Side-chain swaps in a minibinder against a TetR-type protein

The target was an HTH tetR-type domain-containing protein from Actinomycetes.

Target sequence: MTSRNAAATRQRILEHAQRQFAQHGYAAVTVKGVADAAGVSPNLITRYFGGKDGLFLAATQVEIPVADSFDGDRSALGSRLAASIVQRWFGAPGEDPLLALQRAAGERPEAAEALATFLDTNSLEPLHRYLRDSGLDDADARSRAAAIDAFVLGVSTRRRILRSELGDPADLQAWLSATIQRLADG

Starting binder sequence: MSEEKALDVKNLVIIARELIKHYARSDDPEKREAARSAYEKALKALKDNGVDIQAKELEELYREHT

Here is the predicted structure of the unmutated complex.
């Protein structure tokens, strides 16, 4: 089996595992069930991942693509960000790192630090840079970026931690888009 | 391992990976220490639960960022 073919097979296994763990939880998923869905032998999963526990840990390490939602006209920033957010929160098969860090932050100081790093790196700093580059002075750009960042975190907390109903994903996306755009516009 | 333990180990690994990628080379010694501490906690949890492949992957990640 070539290295390219092995990498593709490994990825296929992970995608099936991500879906099953998300749908059924850790306890209900088996190596055999994932192997059957992926069309491979269970021995291959054991070799690649070391069994169910290794498969679970590999499947939860989602590389969320940094969306180029910060490219383009500021007048459409809200719609681009909202689409990226909804895709991350509801479309990905694995667990979003933001959600995992939010859940842990109340119990573990290092999780709060990791959450701060995640938000700074993936939201606040890119938003600040984008808004400044779009023509706002630095203080105004920083203020609006902070507002958008805080808003998105608050919605994540309400919908995903507290489980408050905010509508289906399409309604939520429209609301996020409009609200983020107002914050970006000042 | 139990579902509760699996979720706990998962969270430790997510925390460690995030801090390693962004803090392990920081000029701020407190940030470097946070990354090291999170790494040690996650690595111990992985080894204690026999998840050796992922433990080696975490060791490699830390080495690459220090």
């Amino acid at each position: 089996m070539t290295s390219r073919n092995a990498a593709a097979t490994r990825q296929r296994i992970l995608e099936h595992a991500q879906r099953q763990f998300a749908q059924h939880g850790y306890a209900a998923v088996t190596v055999k069930g994932v192997a059957d869905a992926a069309g491979v032998s269970p021995n291959l999963i054991t070799r690649y991942f070391g069994g169910k526990d290794g498969l679970f840990l590999a499947a939860t390490q989602v590389e969320i693509p940094v969306a180029d939602s910060f490219d383009g006209d500021r007048s459409a920033l809200g719609s681009r960000l909202a689409a990226s957010i909804v895709q991350r929160w509801f479309g990905a098969p694995g667990e979003d790192p933001l959600l995992a860090l939010q859940r842990a932050a109340g119990e573990r100081p290092e999780a709060a630090e990791a959450l701060a790093t995640f938000l700074d790196t993936n939201s606040l700093e890119p938003l600040h840079r984008y808004l400044r580059d779009s023509g706002l002075d630095d203080a105004d750009a920083r203020s609006r970026a902070a507002a958008i960042d805080a808003f998105v975190l608050g919605v994540s907390t309400r919908r995903r931690i507290l489980r408050s109903e905010l509508g289906d994903p399409a309604d939520l996306q429209a609301w996020l888009s409009a609200t983020i755009q107002r914050l970006a516009d000042g | 391992m139990s579902e509760e333990k699996a979720l706990d180990v998962k969270n430790l690994v997510i925390i460690a990976r995030e801090l390693i990628k962004h803090y392990a080379r920081s000029d701020d010694p407190e940030k470097r220490e946070a990354a090291r501490s999170a790494y040690e906690k996650a690595l111990k949890a992985l080894k204690d639960n026999g998840v050796d492949i992922q433990a080696k992957e975490l060791e490699e990640l830390y080495r690459e960022h220090t």

All structures and effects on binding described here came from calculation, and none was measured.

The first design changed the binder by Asp8→Ala/Arg17→Gln/Tyr23→Gln, and predicted affinity fell. Asp8 had formed a salt bridge with the target's Arg108, while Arg17 and Tyr23 had hydrogen-bonded to its Gln61 and Thr117. The variant could not be placed reliably on the target, so no single loss could be blamed. The starting binder remained the parent sequence, the best so far and the basis for further swaps.

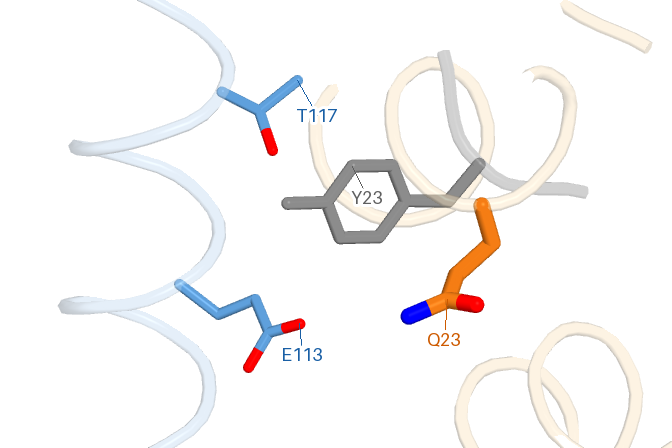
Tyr23→Gln overlaid on the parent pose near target Glu113 and Thr117, with the old side chain gray, the new one orange and target residues blue. These views use one predicted model apiece and draw its polar contacts as dashes; the text goes by what most predictions agree on, which may be fewer bonds.

Met1→Trp/Asp8→Trp/Asn11→Tyr was disfavored by the calculation. Met1 had rested against target Asp53, and Asn11 had only grazed target Ala100 and Ala104. The new rings may have been hard to fit, and the charge that paired with target Arg108 was gone, but no dependable complex emerged to check either idea.

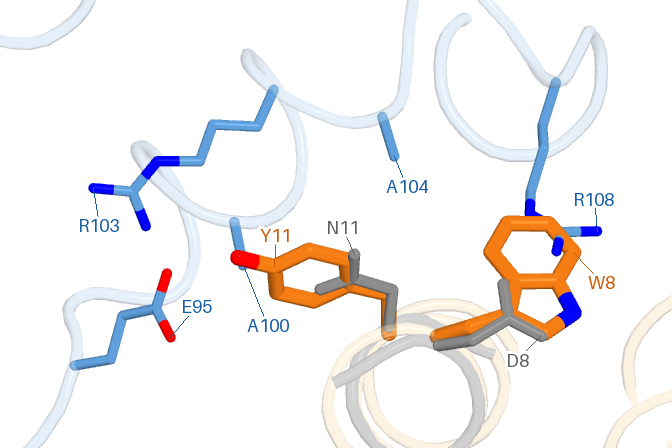
Asp8→Trp/Asn11→Tyr overlaid on the parent pose near target Ala100, Ala104 and Arg108.

With Ser2→Pro/Glu18→Arg/Val51→Ala, predicted affinity dropped. These swaps reversed a charge beside target Phe118 and trimmed a loop side chain that had touched target Asp53 and Leu57. Either could have hurt, though the new contacts were unresolved.

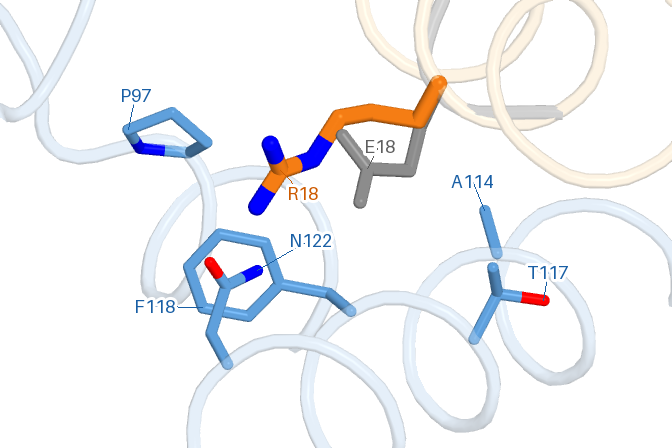
Glu18→Arg overlaid on the parent pose near target Phe118 and Asn122.

Asn11→Phe alone lowered predicted affinity. The asparagine had lain at the edge of contact with target Ala100 and Ala104, where a larger nonpolar group might seem useful. In this sequence, however, the ring left the binder without a well-defined placement.

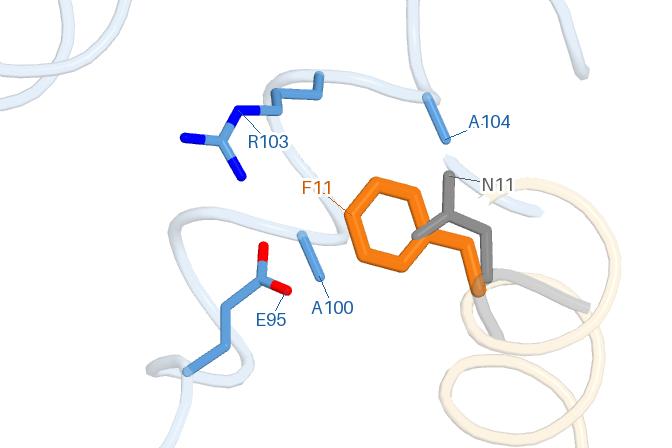
Asn11→Phe overlaid on the parent pose near target Ala100, Arg103 and Ala104.

Next came Tyr23→Leu/Ala34→Tyr/Lys41→Arg, which the calculation disfavored. Leucine lacked the hydroxyl that had bonded to target Thr117, and Tyr34 added bulk near target Glu113. Arginine could in principle have kept Lys41's salt bridge to target Glu110, but the model was too uncertain to tell.

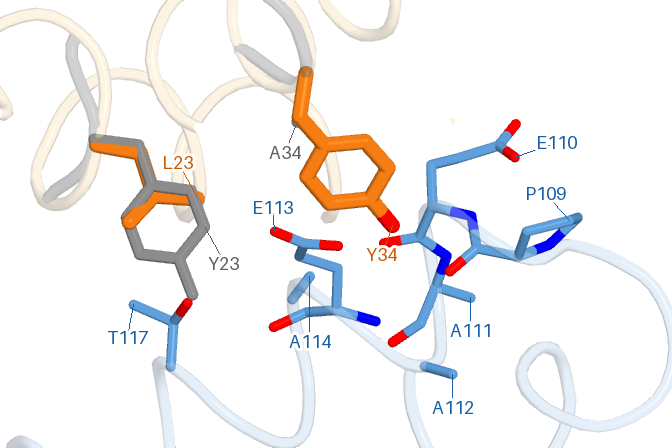
Tyr23→Leu/Ala34→Tyr overlaid on the parent pose near target Glu110, Glu113 and Thr117.

After the single swap Lys10→Trp, predicted affinity fell. The lysine had lain along target Phe56 and Thr60 and paired with target Glu95, despite the like charge of target Arg103 nearby. Losing that salt bridge may have mattered in this arrangement, although the tryptophan's own position was unclear.

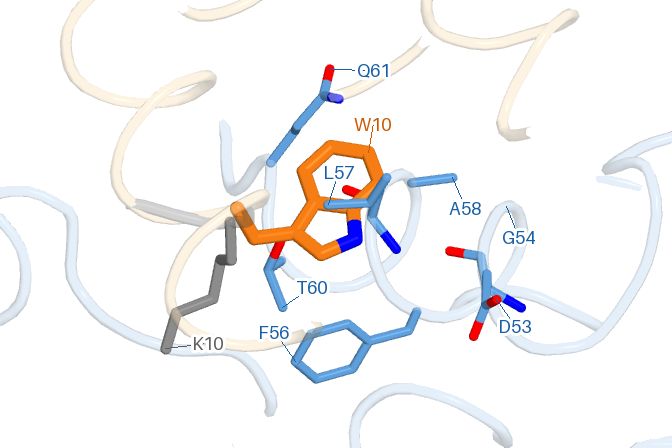
Lys10→Trp overlaid on the parent pose near target Phe56, Leu57 and Thr60.

Val51→Leu was also disfavored by the calculation. Valine had fitted against target Asp53 and Leu57, and the longer leucine perhaps suited that space less well. No trustworthy structure was available to confirm this.

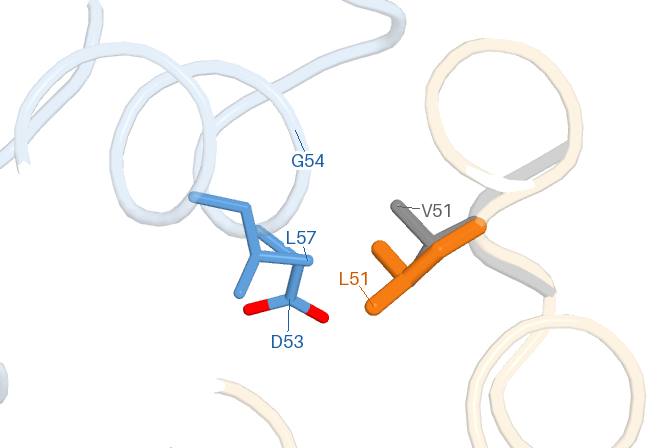
Val51→Leu overlaid on the parent pose near target Asp53, Gly54 and Leu57.

Glu18→Ser reduced predicted affinity. Glutamate had leaned against target Phe118, which a short serine might not have reached from the starting arrangement. The variant's contacts could not be established.

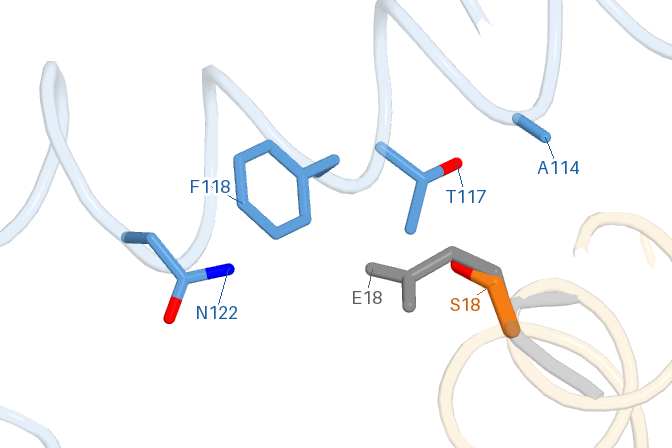
Glu18→Ser overlaid on the parent pose near target Thr117, Phe118 and Asn122.

For Leu12→Asp/Glu18→Asn/Val51→Leu, predicted affinity fell again. The design replaced a leucine that had lain against target Arg108, shortened the side chain beside target Phe118 and repeated a loop swap already disfavored alone. Its placement was uncertain, and the starting binder was still the parent sequence.

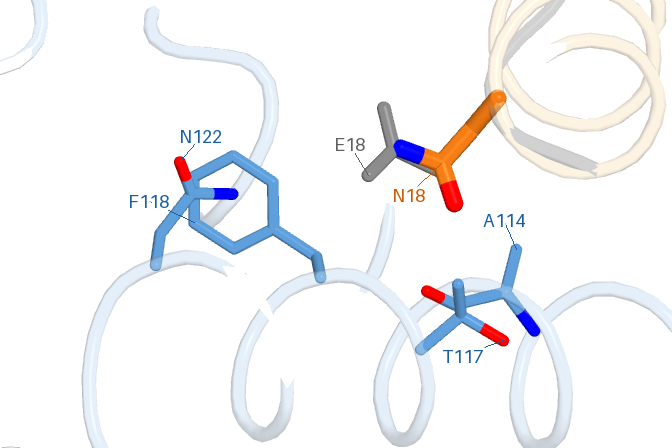
Glu18→Asn overlaid on the parent pose near target Thr117, Phe118 and Asn122.

With Ser2→His/Ala6→Leu/Asn11→Phe, predicted affinity rose sharply, and this design became the parent sequence. The binder shifted on the target. His2 hydrogen-bonded to target Tyr26 and Asp53, where serine had only brushed Tyr26. Leu6 kept alanine's contacts with target Tyr26 and Phe56 and extended to Asp53 and Leu57. Phe11 settled among target Leu101, Arg108, Glu110, Ala111 and Ala114. The broader nonpolar contact plausibly outweighed the loss of Met1's contacts and Lys10's salt bridge. Because Asn11→Phe had been disfavored alone, any benefit from the ring seemed to depend on its companion swaps and the shifted arrangement.

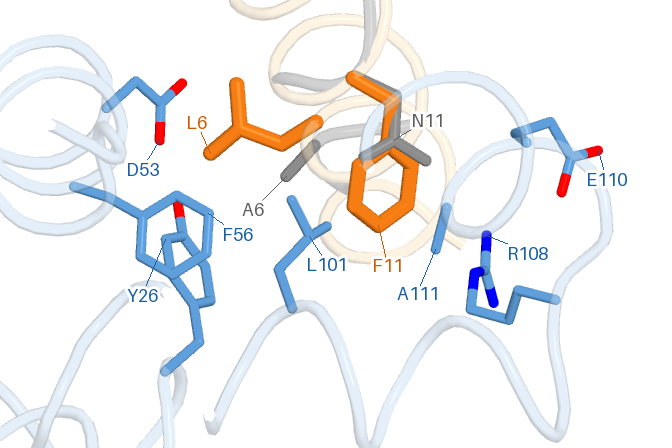
Ala6→Leu/Asn11→Phe near target Tyr26, Phe56, Leu101 and Arg108, with the old binder overlaid on the new pose.

Glu3→Asn/Phe11→Met/Ile15→Met was strongly disfavored by the calculation. Glu3 had touched target Tyr26, and Ile15 had covered target Glu113, Ala114 and Thr117. Flexible methionines may have been poor substitutes for a flat ring and a branched side chain, but the variant gave no reliable complex to inspect.

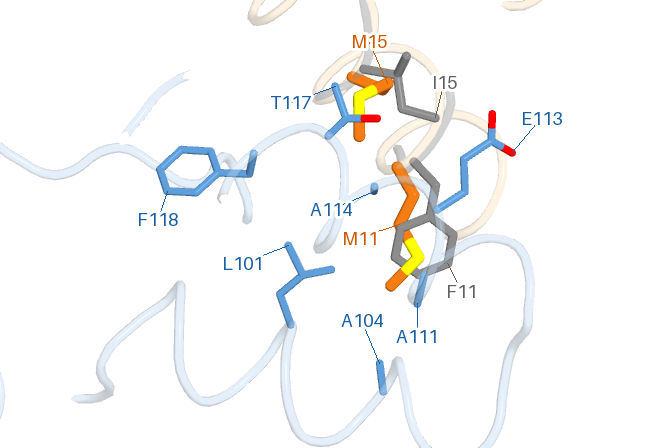
Phe11→Met/Ile15→Met overlaid on the parent pose near target Leu101, Ala111, Ala114 and Thr117.

Glu18→Ser, now made in the current parent sequence, raised predicted affinity greatly and was carried forward. Glutamate had contacted target Phe118 and hydrogen-bonded to target Thr121 and Asn122, whereas serine only skimmed them. The binder's His22, one helical turn away, gained hydrogen bonds to the backbone of target Thr121 and to Asn122. A small neutral residue probably made room for that histidine and avoided partly burying a charge. The same swap had been disfavored before the binder shifted, so its value evidently depended on its surroundings.

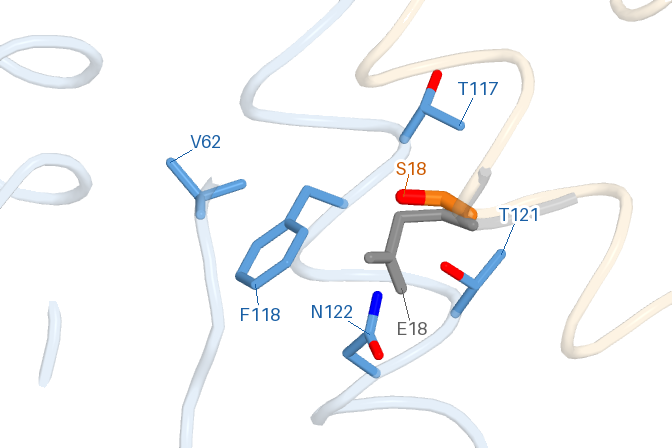
Glu18→Ser near target Phe118, Thr121 and Asn122.

Glu4→Asp/Phe11→Val/Tyr23→Val sent predicted affinity steeply down. All three side chains became shorter, and the binder moved. Asp4 lost glutamate's salt bridge to target Arg108, and Val11 scarcely reached the target where the ring had fitted broadly. Val23 touched target Thr117 but gave up tyrosine's contact with target Thr121 and its hydrogen bond to Glu125. Contacts gained elsewhere apparently did not compensate.

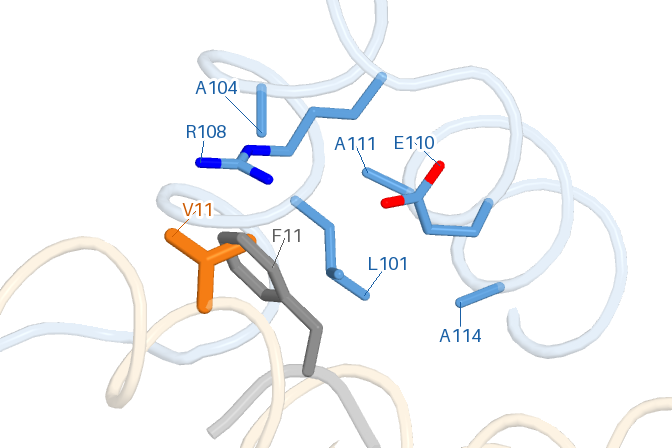
Phe11→Val near target Leu101, Ala104, Arg108 and Ala111.

The design with Leu6→Phe/Phe11→Leu/Leu19→Tyr was disfavored by the calculation. Phe6 no longer met target Tyr26, and Leu11 lost the ring's contacts with target Leu101 and Arg108. Tyr19 kept target Thr117 and added Thr121, seemingly too little in return. Positions 6 and 11 stayed hydrophobic, which suggested that shape mattered too.

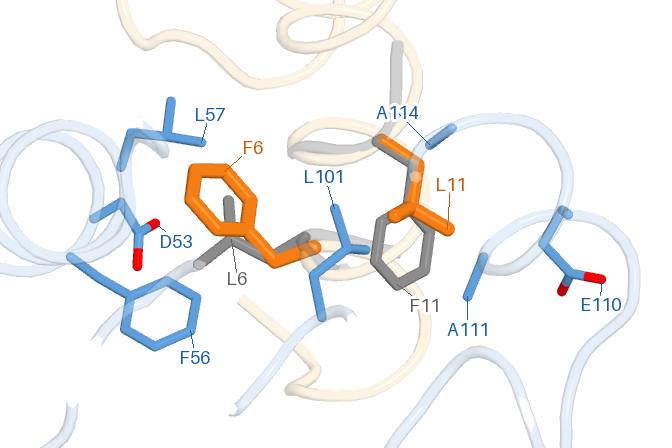
Leu6→Phe/Phe11→Leu near target Phe56, Leu57, Leu101 and Ala111.

Under Arg17→Lys/Leu19→Val/Tyr23→Gly, predicted affinity fell a long way. Lys17 lost arginine's hydrogen bond to target Gln61, Val19 hardly reached target Thr117, and Gly23 had nothing to offer target Thr121 or Glu125. Glycine may also have weakened the helix, though the three effects could not be separated.

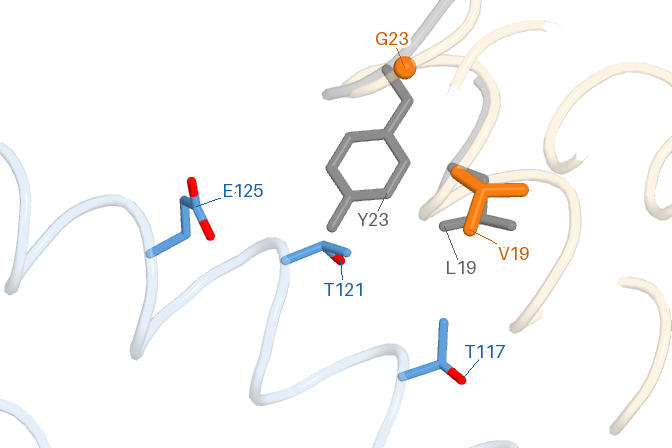
Leu19→Val/Tyr23→Gly near target Thr117, Thr121 and Glu125.

Lys10→Trp, repeated in this background, left predicted affinity essentially unchanged and was not kept. Lysine now only rested against target Thr60, with no salt bridge to forfeit, which may explain why the swap no longer hurt. Tryptophan hydrogen-bonded to Thr60 and reached target Ala100 and Leu101, while the binder's Ser18 gained a bond to target Asn122. The contacts did not explain why these additions brought no clear gain.

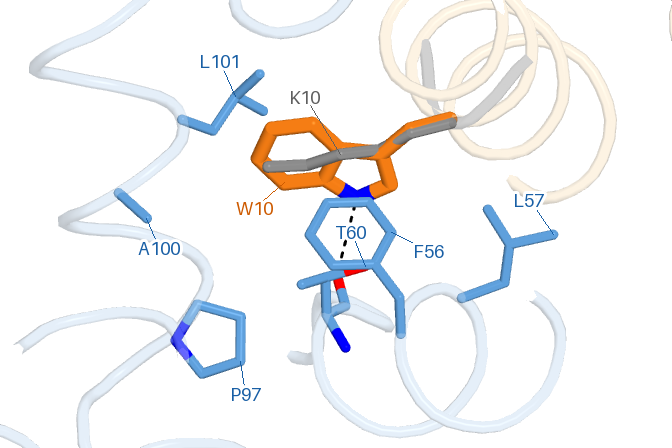
Lys10→Trp near target Thr60, Ala100 and Leu101.

His2→Ser/Val9→Ile/Lys10→Trp was favored by the calculation and became the parent sequence. Trp10 again hydrogen-bonded to target Thr60, but now spread across target Phe56, Leu57 and Pro97 as well as Ala100 and Leu101, a largely nonpolar surface suited to its ring. Ile9 touched target Leu57, as valine had. Ser2 gave up histidine's contacts and the binder's Glu4 lost its salt bridge, while Met1 returned to target Asp53. Since tryptophan alone had been neutral, one or both accompanying swaps may have helped it seat more fully.

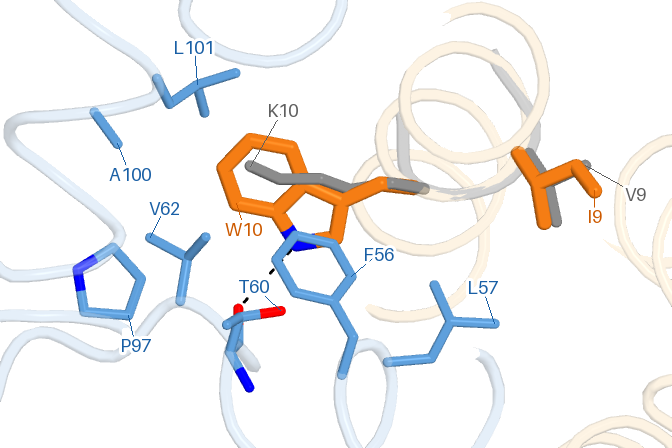
Val9→Ile/Lys10→Trp near target Phe56, Leu57, Thr60 and Pro97.

This design was the best overall, with predicted affinity far above the start and a confidently modelled interface. Position 2 had returned to serine, leaving the net swaps Ala6→Leu/Val9→Ile/Lys10→Trp/Asn11→Phe/Glu18→Ser.

Final binder sequence: MSEEKLLDIWFLVIIARSLIKHYARSDDPEKREAARSAYEKALKALKDNGVDIQAKELEELYREHT

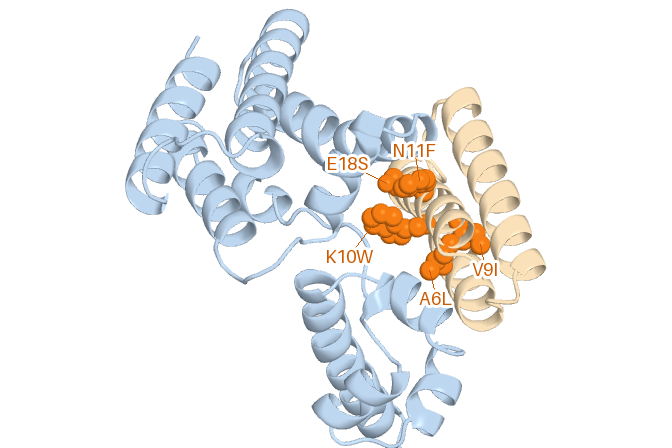
The whole final complex, with the target pale blue, the binder pale orange and side chains that differ from the start as orange spheres.

Against this target, the predictions favored a broad hydrophobic face on the binder's first helix. Leu6 and Ile9 covered the region around target Leu57, Trp10 combined nonpolar contact with hydrogen bonds to target Thr60, and Phe11 lay against target Leu101 and Arg108. The binder's Ile14, Ile15 and Leu19 continued that face toward target Ala114, Thr117 and Phe118.

Farther along, the predictions favored a small serine at binder position 18, with longer hydrogen-bonding side chains around it: Arg17 for target Gln61, His22 for target Thr121 and Asn122, and Tyr23 for target Glu125. The binder's Asp8 and Glu57 supplied acidic partners for target Arg108 and Arg10.

The calculation disfavored designs that replaced Phe11 or shortened Arg17 or Tyr23, always alongside other swaps, as well as those that altered Val51 in the starting binder. Phe11, Ser18 and Trp10 were each disfavored alone at the start, so the predictions supported them only in the shifted arrangement, with suitable neighbors.